The target is a BrnT family toxin, or possibly one domain of it, and the binder is an antibody Fv with heavy and light variable domains.

Target sequence: MEYEWDEAKRLSNIEKHRVDLLDALLMFESWVFTELDDRFDYGEARFRSTGMVDGVCYVLIHAERDGRKRLISAWRGGRRDQRKYQAGYARRDQSDER

Starting design: VH: QVQLQESGPGLVAPSQSLSITCTVSGFSLTFYNINWVRQPPGKGLEWLGMIKYNDEKEYNSALKSRLSISKDNSKSQVFLKMNSLHTDDTARYYCARERDDVMAYWGQGTTLTVSS VL: DIVLTQSPASLSASVGETVTITCRASGNIIFTLAWYQQKQGKSPQLLVYYADDLADGVPSRFSGSGSGTQYSLKINSLQPEDFGSYYCQHYFIQPYTFGGGTKLEIK

Predicted starting complex, target first:
């Protein structure tokens, strides 16, 4: 998987959220819960991935572009995000073989 | 302003088919999921199915053989079609837009009566 | 399919009282539970999602709780506008299902 990002946005994300997009993207090395980011009409489909990196829950907003994941923003997941991840992970187990 | 409005035929004979239209405004169907829910008179809510932003569809297991959901993104319309109507299909039919996986915005509903 | 069993089916209470409505799932739904309020003649409105998060504009006298297969909606200090029907709904896995409803009436 190839990733892309805006460097100014990456630095802004560190200042605002204390999270580096490049640290958060490591969530994709394990199972992630991905859903449509439906908070706003962005004029493009955006996705919200919730995943774990070394025991820390992250949320990462991304778009798909020409087979690449465009990283937009990330932050540490709160209680609801951890619940989303837990529920998504459990669904995977239930639907694997039926 | 997010708005959804259902419109349908009102009265239909048994064994016929139903088509209800959900017209939406204030958002684009290319980015949001739409659910269909019905409520028979004096009874509870029943989930009928959904169409996702990407045209994937899911249906109530008991009704799947008779239901079809489709949409026209350019017209901002979602369609519910149900075949082989019974009097038990008499209900108020709602469309609802998701936010955070839940039905956060509802239309006012439209009543369908199935009667000879 | 996951079945939601909601209790009680009906409930009478006075303004100012506190009530609790329960929703039991036939399988673990891991907090993927919403509560809706429906006033007579109106569309349902979202109250709570992910078991205990209040939807925008919902008064703080409403609270959700629970985990696993058991969830509750609590309404503190009932107001006249709280009377109506309440439904739980899960969204763990399709198909989604609703509980049978609880009708909350003024005593």
């Amino acid at each position: 998987m190839e990733y892309e990002w805006d460097e100014a946005k990456r630095l802004s994300n560190i200042e605002k959220h204390r999270v580096d997009l490049l640290d958060a993207l490591l969530m994709f090395e394990s199972w992630v819960f991905t859903e449509l980011d439906d908070r706003f009409d962005y004029g493009e489909a955006r996705f919200r991935s919730t995943g774990m990196v070394d025991g820390v829950c992250y949320v990462l907003i991304h778009a798909e572009r020409d087979g690449r994941k465009r990283l937009i923003s990330a932050w540490r997941g709160g209680r609801r995000d951890q619940r989303k991840y837990q529920a998504g992970y459990a669904r995977r187990d239930q639907s694997d073989e039926r | 302003q997010v708005q959804l409005q259902e419109s349908g035929p009102g009265l239909v004979a048994p064994s016929q088919s139903l088509s209800i239209t959900c017209t939406v405004s204030g958002f684009s169907l290319t980015f949001y999921n739409i659910n269909w829910v019905r409520q028979p008179p004096g009874k509870g809510l029943e989930w009928l199915g959904m169409i996702k932003y990407n045209d994937e569809k899911e249906y109530n297991s008991a009704l799947k053989s008779r239901l079809s959901i489709s949409k026209d993104n350019s017209k901002s319309q979602v369609f519910l079609k149900m075949n082989s109507l019974h009097t038990d299909d008499t209900a108020r039919y709602y469309c609802a837009r998701e936010r955070d996986d839940v039905m956060a915005y509802w239309g006012q509903g439209t009543t369908l009566t199935v009667s000879s | 399919d996951i079945v939601l069993t909601q209790s009680p089916a009906s409930l009478s209470a006075s303004v100012g009282e506190t009530v609790t409505i329960t929703c039991r799932a036939s399988g673990n739904i891991i907090f993927t539970l919403a509560w809706y309020q429906q006033k007579q003649g109106k569309s349902p409105q979202l109250l709570v999602y992910y078991a205990d998060d209040l939807a925008d504009g919902v008064p703080s006298r409403f609270s959700g709780s629970g985990s696993g297969t058991q969830y509750s909606l609590k309404i503190n200090s009932l107001q006249p506008e709280d009377f109506g029907s309440y439904y739980c709904q899960h969204y763990f896995i399709q198909p989604y299902t609703f509980g049978g409803g609880t009708k909350l009436e003024i005593k």

The site spans a largely acidic stretch of strand and loop from Glu35 to Arg48 and a basic helical stretch from Arg79 to Gln94. Numbering is sequential along each chain, not by an antibody scheme. Binder residues are marked heavy or light, and unmarked residues are the target's. All structures and outcomes here are model predictions, untested by experiment.

Is the heavy tyrosine 32 to phenylalanine variant an improvement or a regression over the starting design?

Prediction: An improvement. Removing the hydroxyl costs hydrogen bonds to the backbone of Phe40 and Asp41, but the ring stays against Asp38 and now also rests on Asp41. Close fit may matter more here than polar bonding. This variant becomes the current lead.

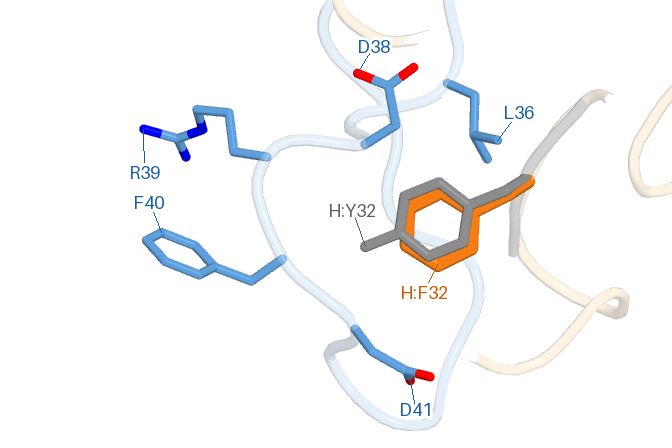
Heavy tyrosine 32 to phenylalanine near Asp38, Phe40 and Asp41, with the old side chain gray, the new one orange and target residues blue. The close-ups each come from a single predicted structure, whose polar contacts are dashed; a bond that most other predictions lack is treated as absent in the text.

Would a variant with heavy phenylalanine 31 to isoleucine, tyrosine 53 to phenylalanine and arginine 99 to tyrosine be preferred over the current lead?

Prediction: No, the lead binds better. Heavy Ile31 leaves Gly43, Glu44 and Ala45 for Asp38, which heavy Tyr99 also meets. Heavy Phe53 keeps Leu36 but loses Phe47. The lost coverage plausibly outweighs a new salt bridge from heavy Asp100 to Arg80.

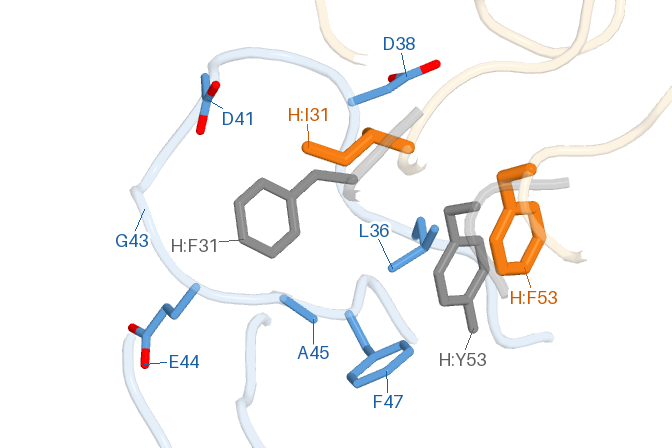
Heavy phenylalanine 31 to isoleucine and tyrosine 53 to phenylalanine, with Leu36, Asp38, Glu44 and Phe47.

Should the combination of heavy phenylalanine 31 to leucine, heavy phenylalanine 32 to serine and light phenylalanine 92 to glutamate be avoided?

Prediction: Yes, binding drops sharply. The model cannot place this variant reliably. The mutations strip rings from both the acidic loop and the helical surface from Ala87 to Gln94, so no single one can be blamed.

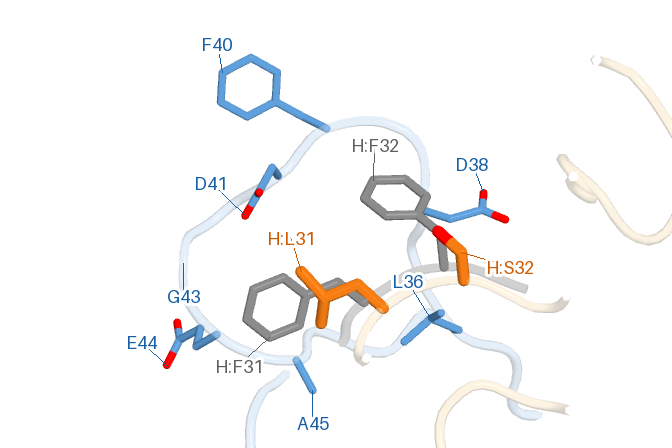
Heavy phenylalanine 31 to leucine and phenylalanine 32 to serine beside the loop from Asp38 to Ala45.

Does a variant with heavy aspartate 101 to lysine, light phenylalanine 31 to lysine and light phenylalanine 92 to tyrosine show enhanced affinity?

Prediction: No, greatly diminished. No dependable binding arrangement emerges. A lysine could suit Glu35, which heavy Asp101 approaches, but another replaces a ring lying against Arg83. Repulsion there is one possible cause.

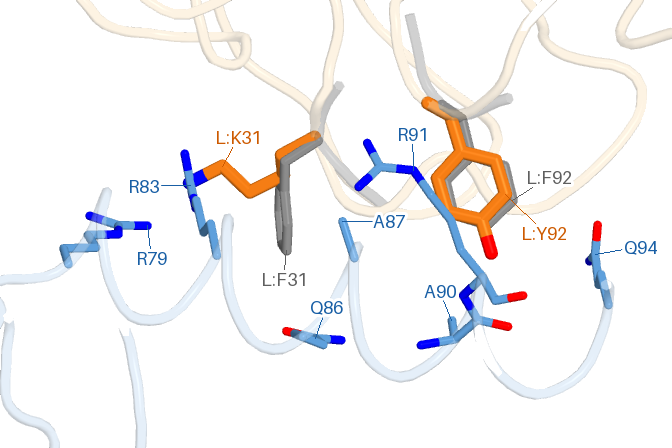
Light phenylalanine 92 to tyrosine and phenylalanine 31 to lysine, laid onto the earlier pose near Arg83, Ala87 and Arg91.

Is binding gained or reduced with heavy serine 28 to glutamine?

Prediction: Neither; it is about the same. The backbone hydrogen bond to Asp41 persists, and the longer side chain adds its own bond and contact there without evident benefit. The lead keeps serine.

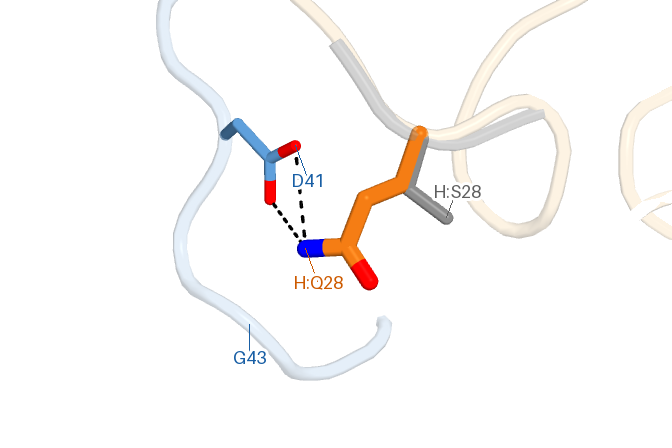
Heavy serine 28 to glutamine beside Asp41 and Gly43.

How does binding change with heavy phenylalanine 32 to tyrosine, tyrosine 53 to phenylalanine and arginine 99 to lysine?

Prediction: It decreases. Heavy Tyr32 touches Asp38 but not Asp41, heavy Phe53 loses Leu36 and Phe47, and heavy Lys99 lacks even the arginine's faint contacts. This fits the earlier preference for heavy Phe32, though the other mutations may contribute.

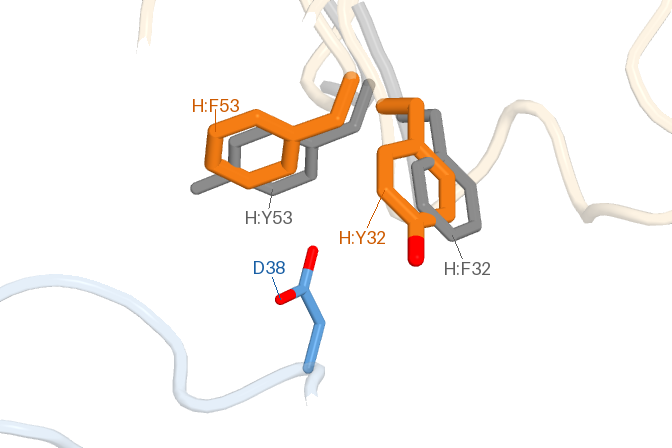
Heavy phenylalanine 32 to tyrosine and tyrosine 53 to phenylalanine, with Asp38 and the old binder laid onto the new pose.

Is a variant with heavy tyrosine 53 to tryptophan, heavy aspartate 101 to serine and light isoleucine 30 to valine an improvement or a regression?

Prediction: An improvement. The larger ring of heavy Trp53 covers Ala45 as well as Leu36 and Phe47. Heavy Ser101 removes a negative charge near Glu35, while heavy Asp100 gains a salt bridge to Arg48. Light Val30 preserves contact with Gln86 and Ala87. Broader hydrophobic cover and less repulsion may both help, and all these mutations enter the current lead.

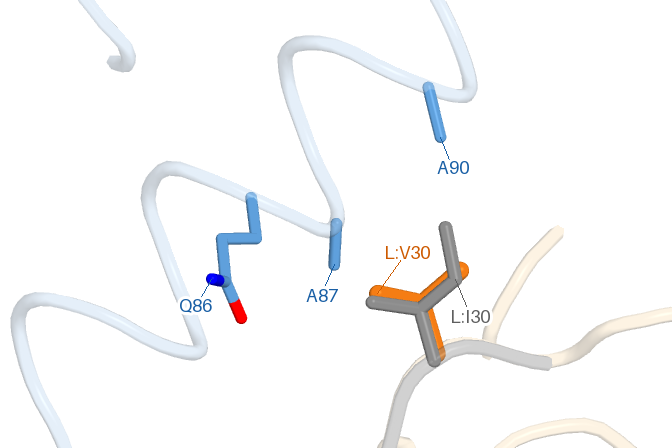
Light isoleucine 30 to valine beside Gln86, Ala87 and Ala90.

Would a variant with heavy phenylalanine 31 to asparagine, heavy tryptophan 53 to valine and light tyrosine 50 to aspartate be preferred?

Prediction: No, the lead binds far better. Heavy Asn31 makes hydrogen bonds to Asp41 and the Ala45 backbone, but heavy Val53 reaches only Leu36. Light Asp50 no longer lies against Arg80, Arg83 and Lys84, keeping just its backbone bond to Arg83. Light Tyr49 and light Tyr91 also lose their hold. The new polar bonds apparently cannot replace so much aromatic surface.

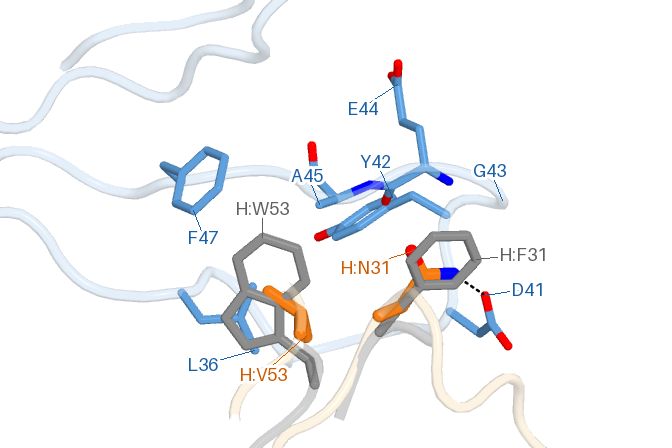
Heavy phenylalanine 31 to asparagine and tryptophan 53 to valine, with Leu36, Asp41, Ala45 and Phe47.

Should heavy tryptophan 53 to tyrosine, heavy arginine 99 to tyrosine and light phenylalanine 31 to glycine together be avoided?

Prediction: Yes, binding drops. Heavy Tyr53 gives up Ala45, and light Gly31 has no side chain to lay against Arg83. Heavy Tyr99 meets Arg39, seemingly too little to compensate.

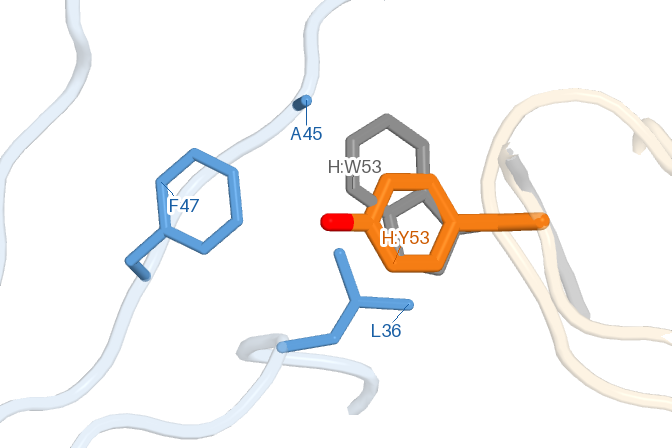
Heavy tryptophan 53 to tyrosine beside Leu36, Ala45 and Phe47.

Does the heavy phenylalanine 31 to tyrosine variant show enhanced affinity over the current lead?

Prediction: No, comparable. The ring still covers Gly43, Glu44 and Ala45, and the added hydrogen bond to the Gly43 backbone makes little difference. The lead is unchanged.

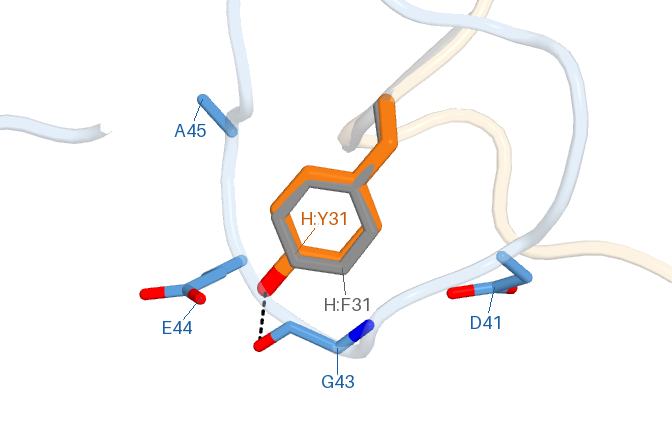
Heavy phenylalanine 31 to tyrosine beside Gly43, Glu44 and Ala45.

Is binding gained or reduced with heavy arginine 99 to isoleucine, light tyrosine 49 to glycine and light phenylalanine 92 to isoleucine?

Prediction: Reduced. Light Ile92 holds Arg91 but loses Ala87, Ala90 and Gln94. Light Gly49, in the framework, gives up a hydrogen bond and close contact with Arg80. Heavy position 99 only grazes the target either way.

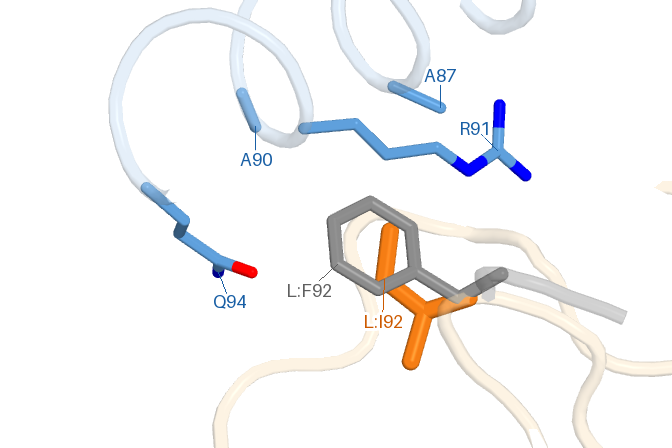
Light phenylalanine 92 to isoleucine, with Ala87, Ala90, Arg91 and Gln94.

How does binding change with light tyrosine 49 to glycine alone?

Prediction: It is essentially unchanged, despite the lost contact with Arg80. The preceding drop therefore probably involves the other mutations, with light position 92 the likelier cause. The lead keeps its tyrosine.

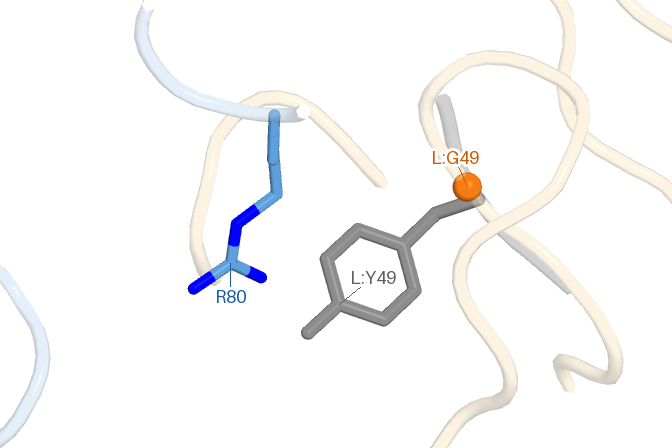
Light tyrosine 49 to glycine beside Arg80.

Is a variant with heavy phenylalanine 31 to tyrosine, light tyrosine 50 to isoleucine and light aspartate 52 to serine an improvement or a regression?

Prediction: An improvement. Heavy Tyr31 again bonds to the Gly43 backbone. Light Ile50 keeps Arg83 but releases Arg80 and Lys84, and light Ser52 trades salt bridges with Arg79 and Arg83 for a hydrogen bond to Arg83. Heavy Tyr31 is neutral alone, so the light mutations probably contribute, though the contacts do not explain how. This variant becomes the current lead.

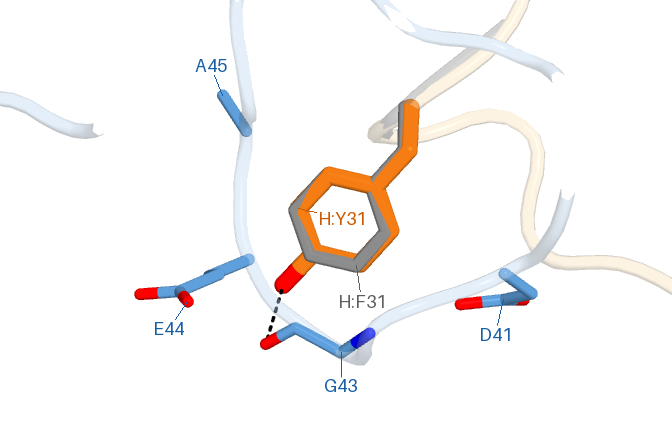
Heavy phenylalanine 31 to tyrosine, with Asp41, Gly43, Glu44 and Ala45.

Would a variant with heavy aspartate 100 to tyrosine, light threonine 32 to glutamine and light aspartate 53 to alanine be preferred?

Prediction: No, the lead binds far better. Heavy Tyr100 touches Arg39 but forfeits salt bridges to Arg48 and Lys84. Light Ala53 and light Tyr49 both lose Arg80, while light Gln32 only brushes Lys84. New hydrogen bonds to Asp38 and Arg39 from neighboring heavy residues apparently cannot offset the lost charge pairing.

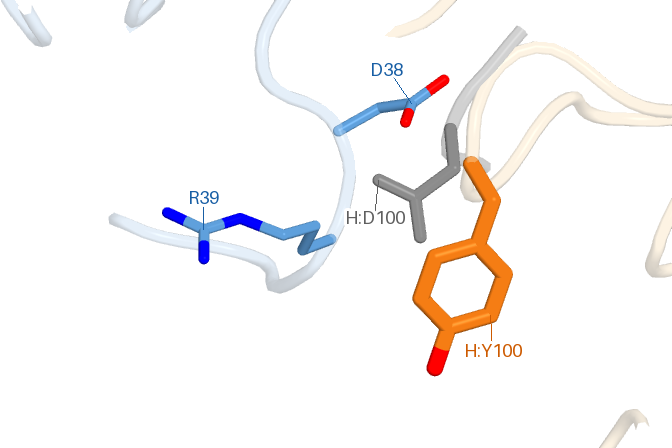
Heavy aspartate 100 to tyrosine near Asp38 and Arg39, with the old binder laid onto the new pose.

Should heavy serine 28 to glutamine, light aspartate 53 to asparagine and light glutamine 94 to phenylalanine together be avoided?

Prediction: Not necessarily; the combination is neutral and is not kept. Heavy Gln28 again adds contact with Asp41, and light position 94 stays clear of the target. Light Asn53 touches Arg80 without a salt bridge, hinting that heavy Asp100 is the more important charge.

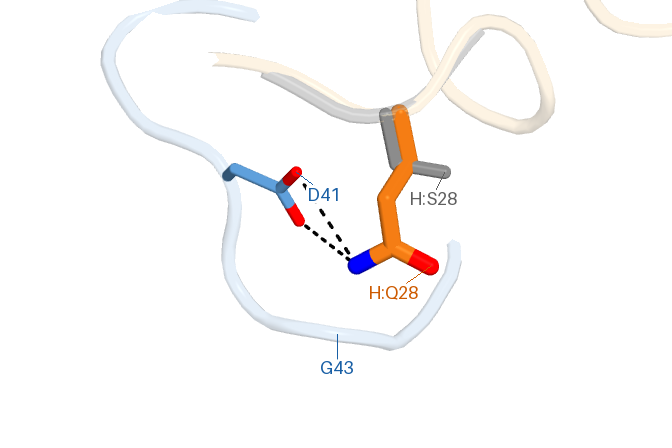
Heavy serine 28 to glutamine, with Asp41 and Gly43.

The best design, predicted to bind far better than the start, carries heavy Tyr31, Phe32, Trp53 and Ser101 and light Val30, Ile50 and Ser52.

Final design: VH: QVQLQESGPGLVAPSQSLSITCTVSGFSLTYFNINWVRQPPGKGLEWLGMIKWNDEKEYNSALKSRLSISKDNSKSQVFLKMNSLHTDDTARYYCARERDSVMAYWGQGTTLTVSS VL: DIVLTQSPASLSASVGETVTITCRASGNIVFTLAWYQQKQGKSPQLLVYIASDLADGVPSRFSGSGSGTQYSLKINSLQPEDFGSYYCQHYFIQPYTFGGGTKLEIK

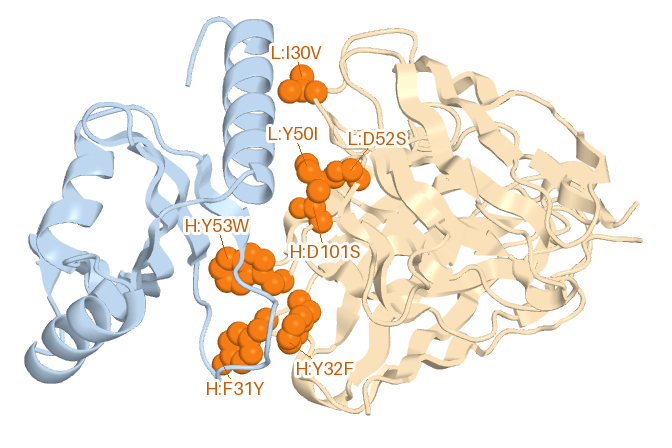
The final complex, with the target pale blue, the binder pale orange and side chains that differ from the start as orange spheres.

What does this target want from a binder?

The predictions favor aromatic cover of the strand and loop: phenylalanine or tyrosine at heavy 31 over Gly43 to Ala45, phenylalanine at heavy 32 against Asp38 and Asp41, and tryptophan at heavy 53 across Leu36, Ala45 and Phe47. They also favor heavy Asp100 pairing with Arg48 and Lys84, and an uncharged heavy 101 near Glu35. Along the helix, they favor light Phe92 spanning Ala87 to Gln94, with light Phe31, Ile50 and Ser52 around Arg83. Much of this is inferred from grouped mutations.

Extra hydrogen bonds at heavy 28 or 31 bring no predicted gain alone, and light Tyr49 appears dispensable. The predictions argue against shrinking several interface rings at once, removing the charge of heavy Asp100, or placing lysine against the basic helix.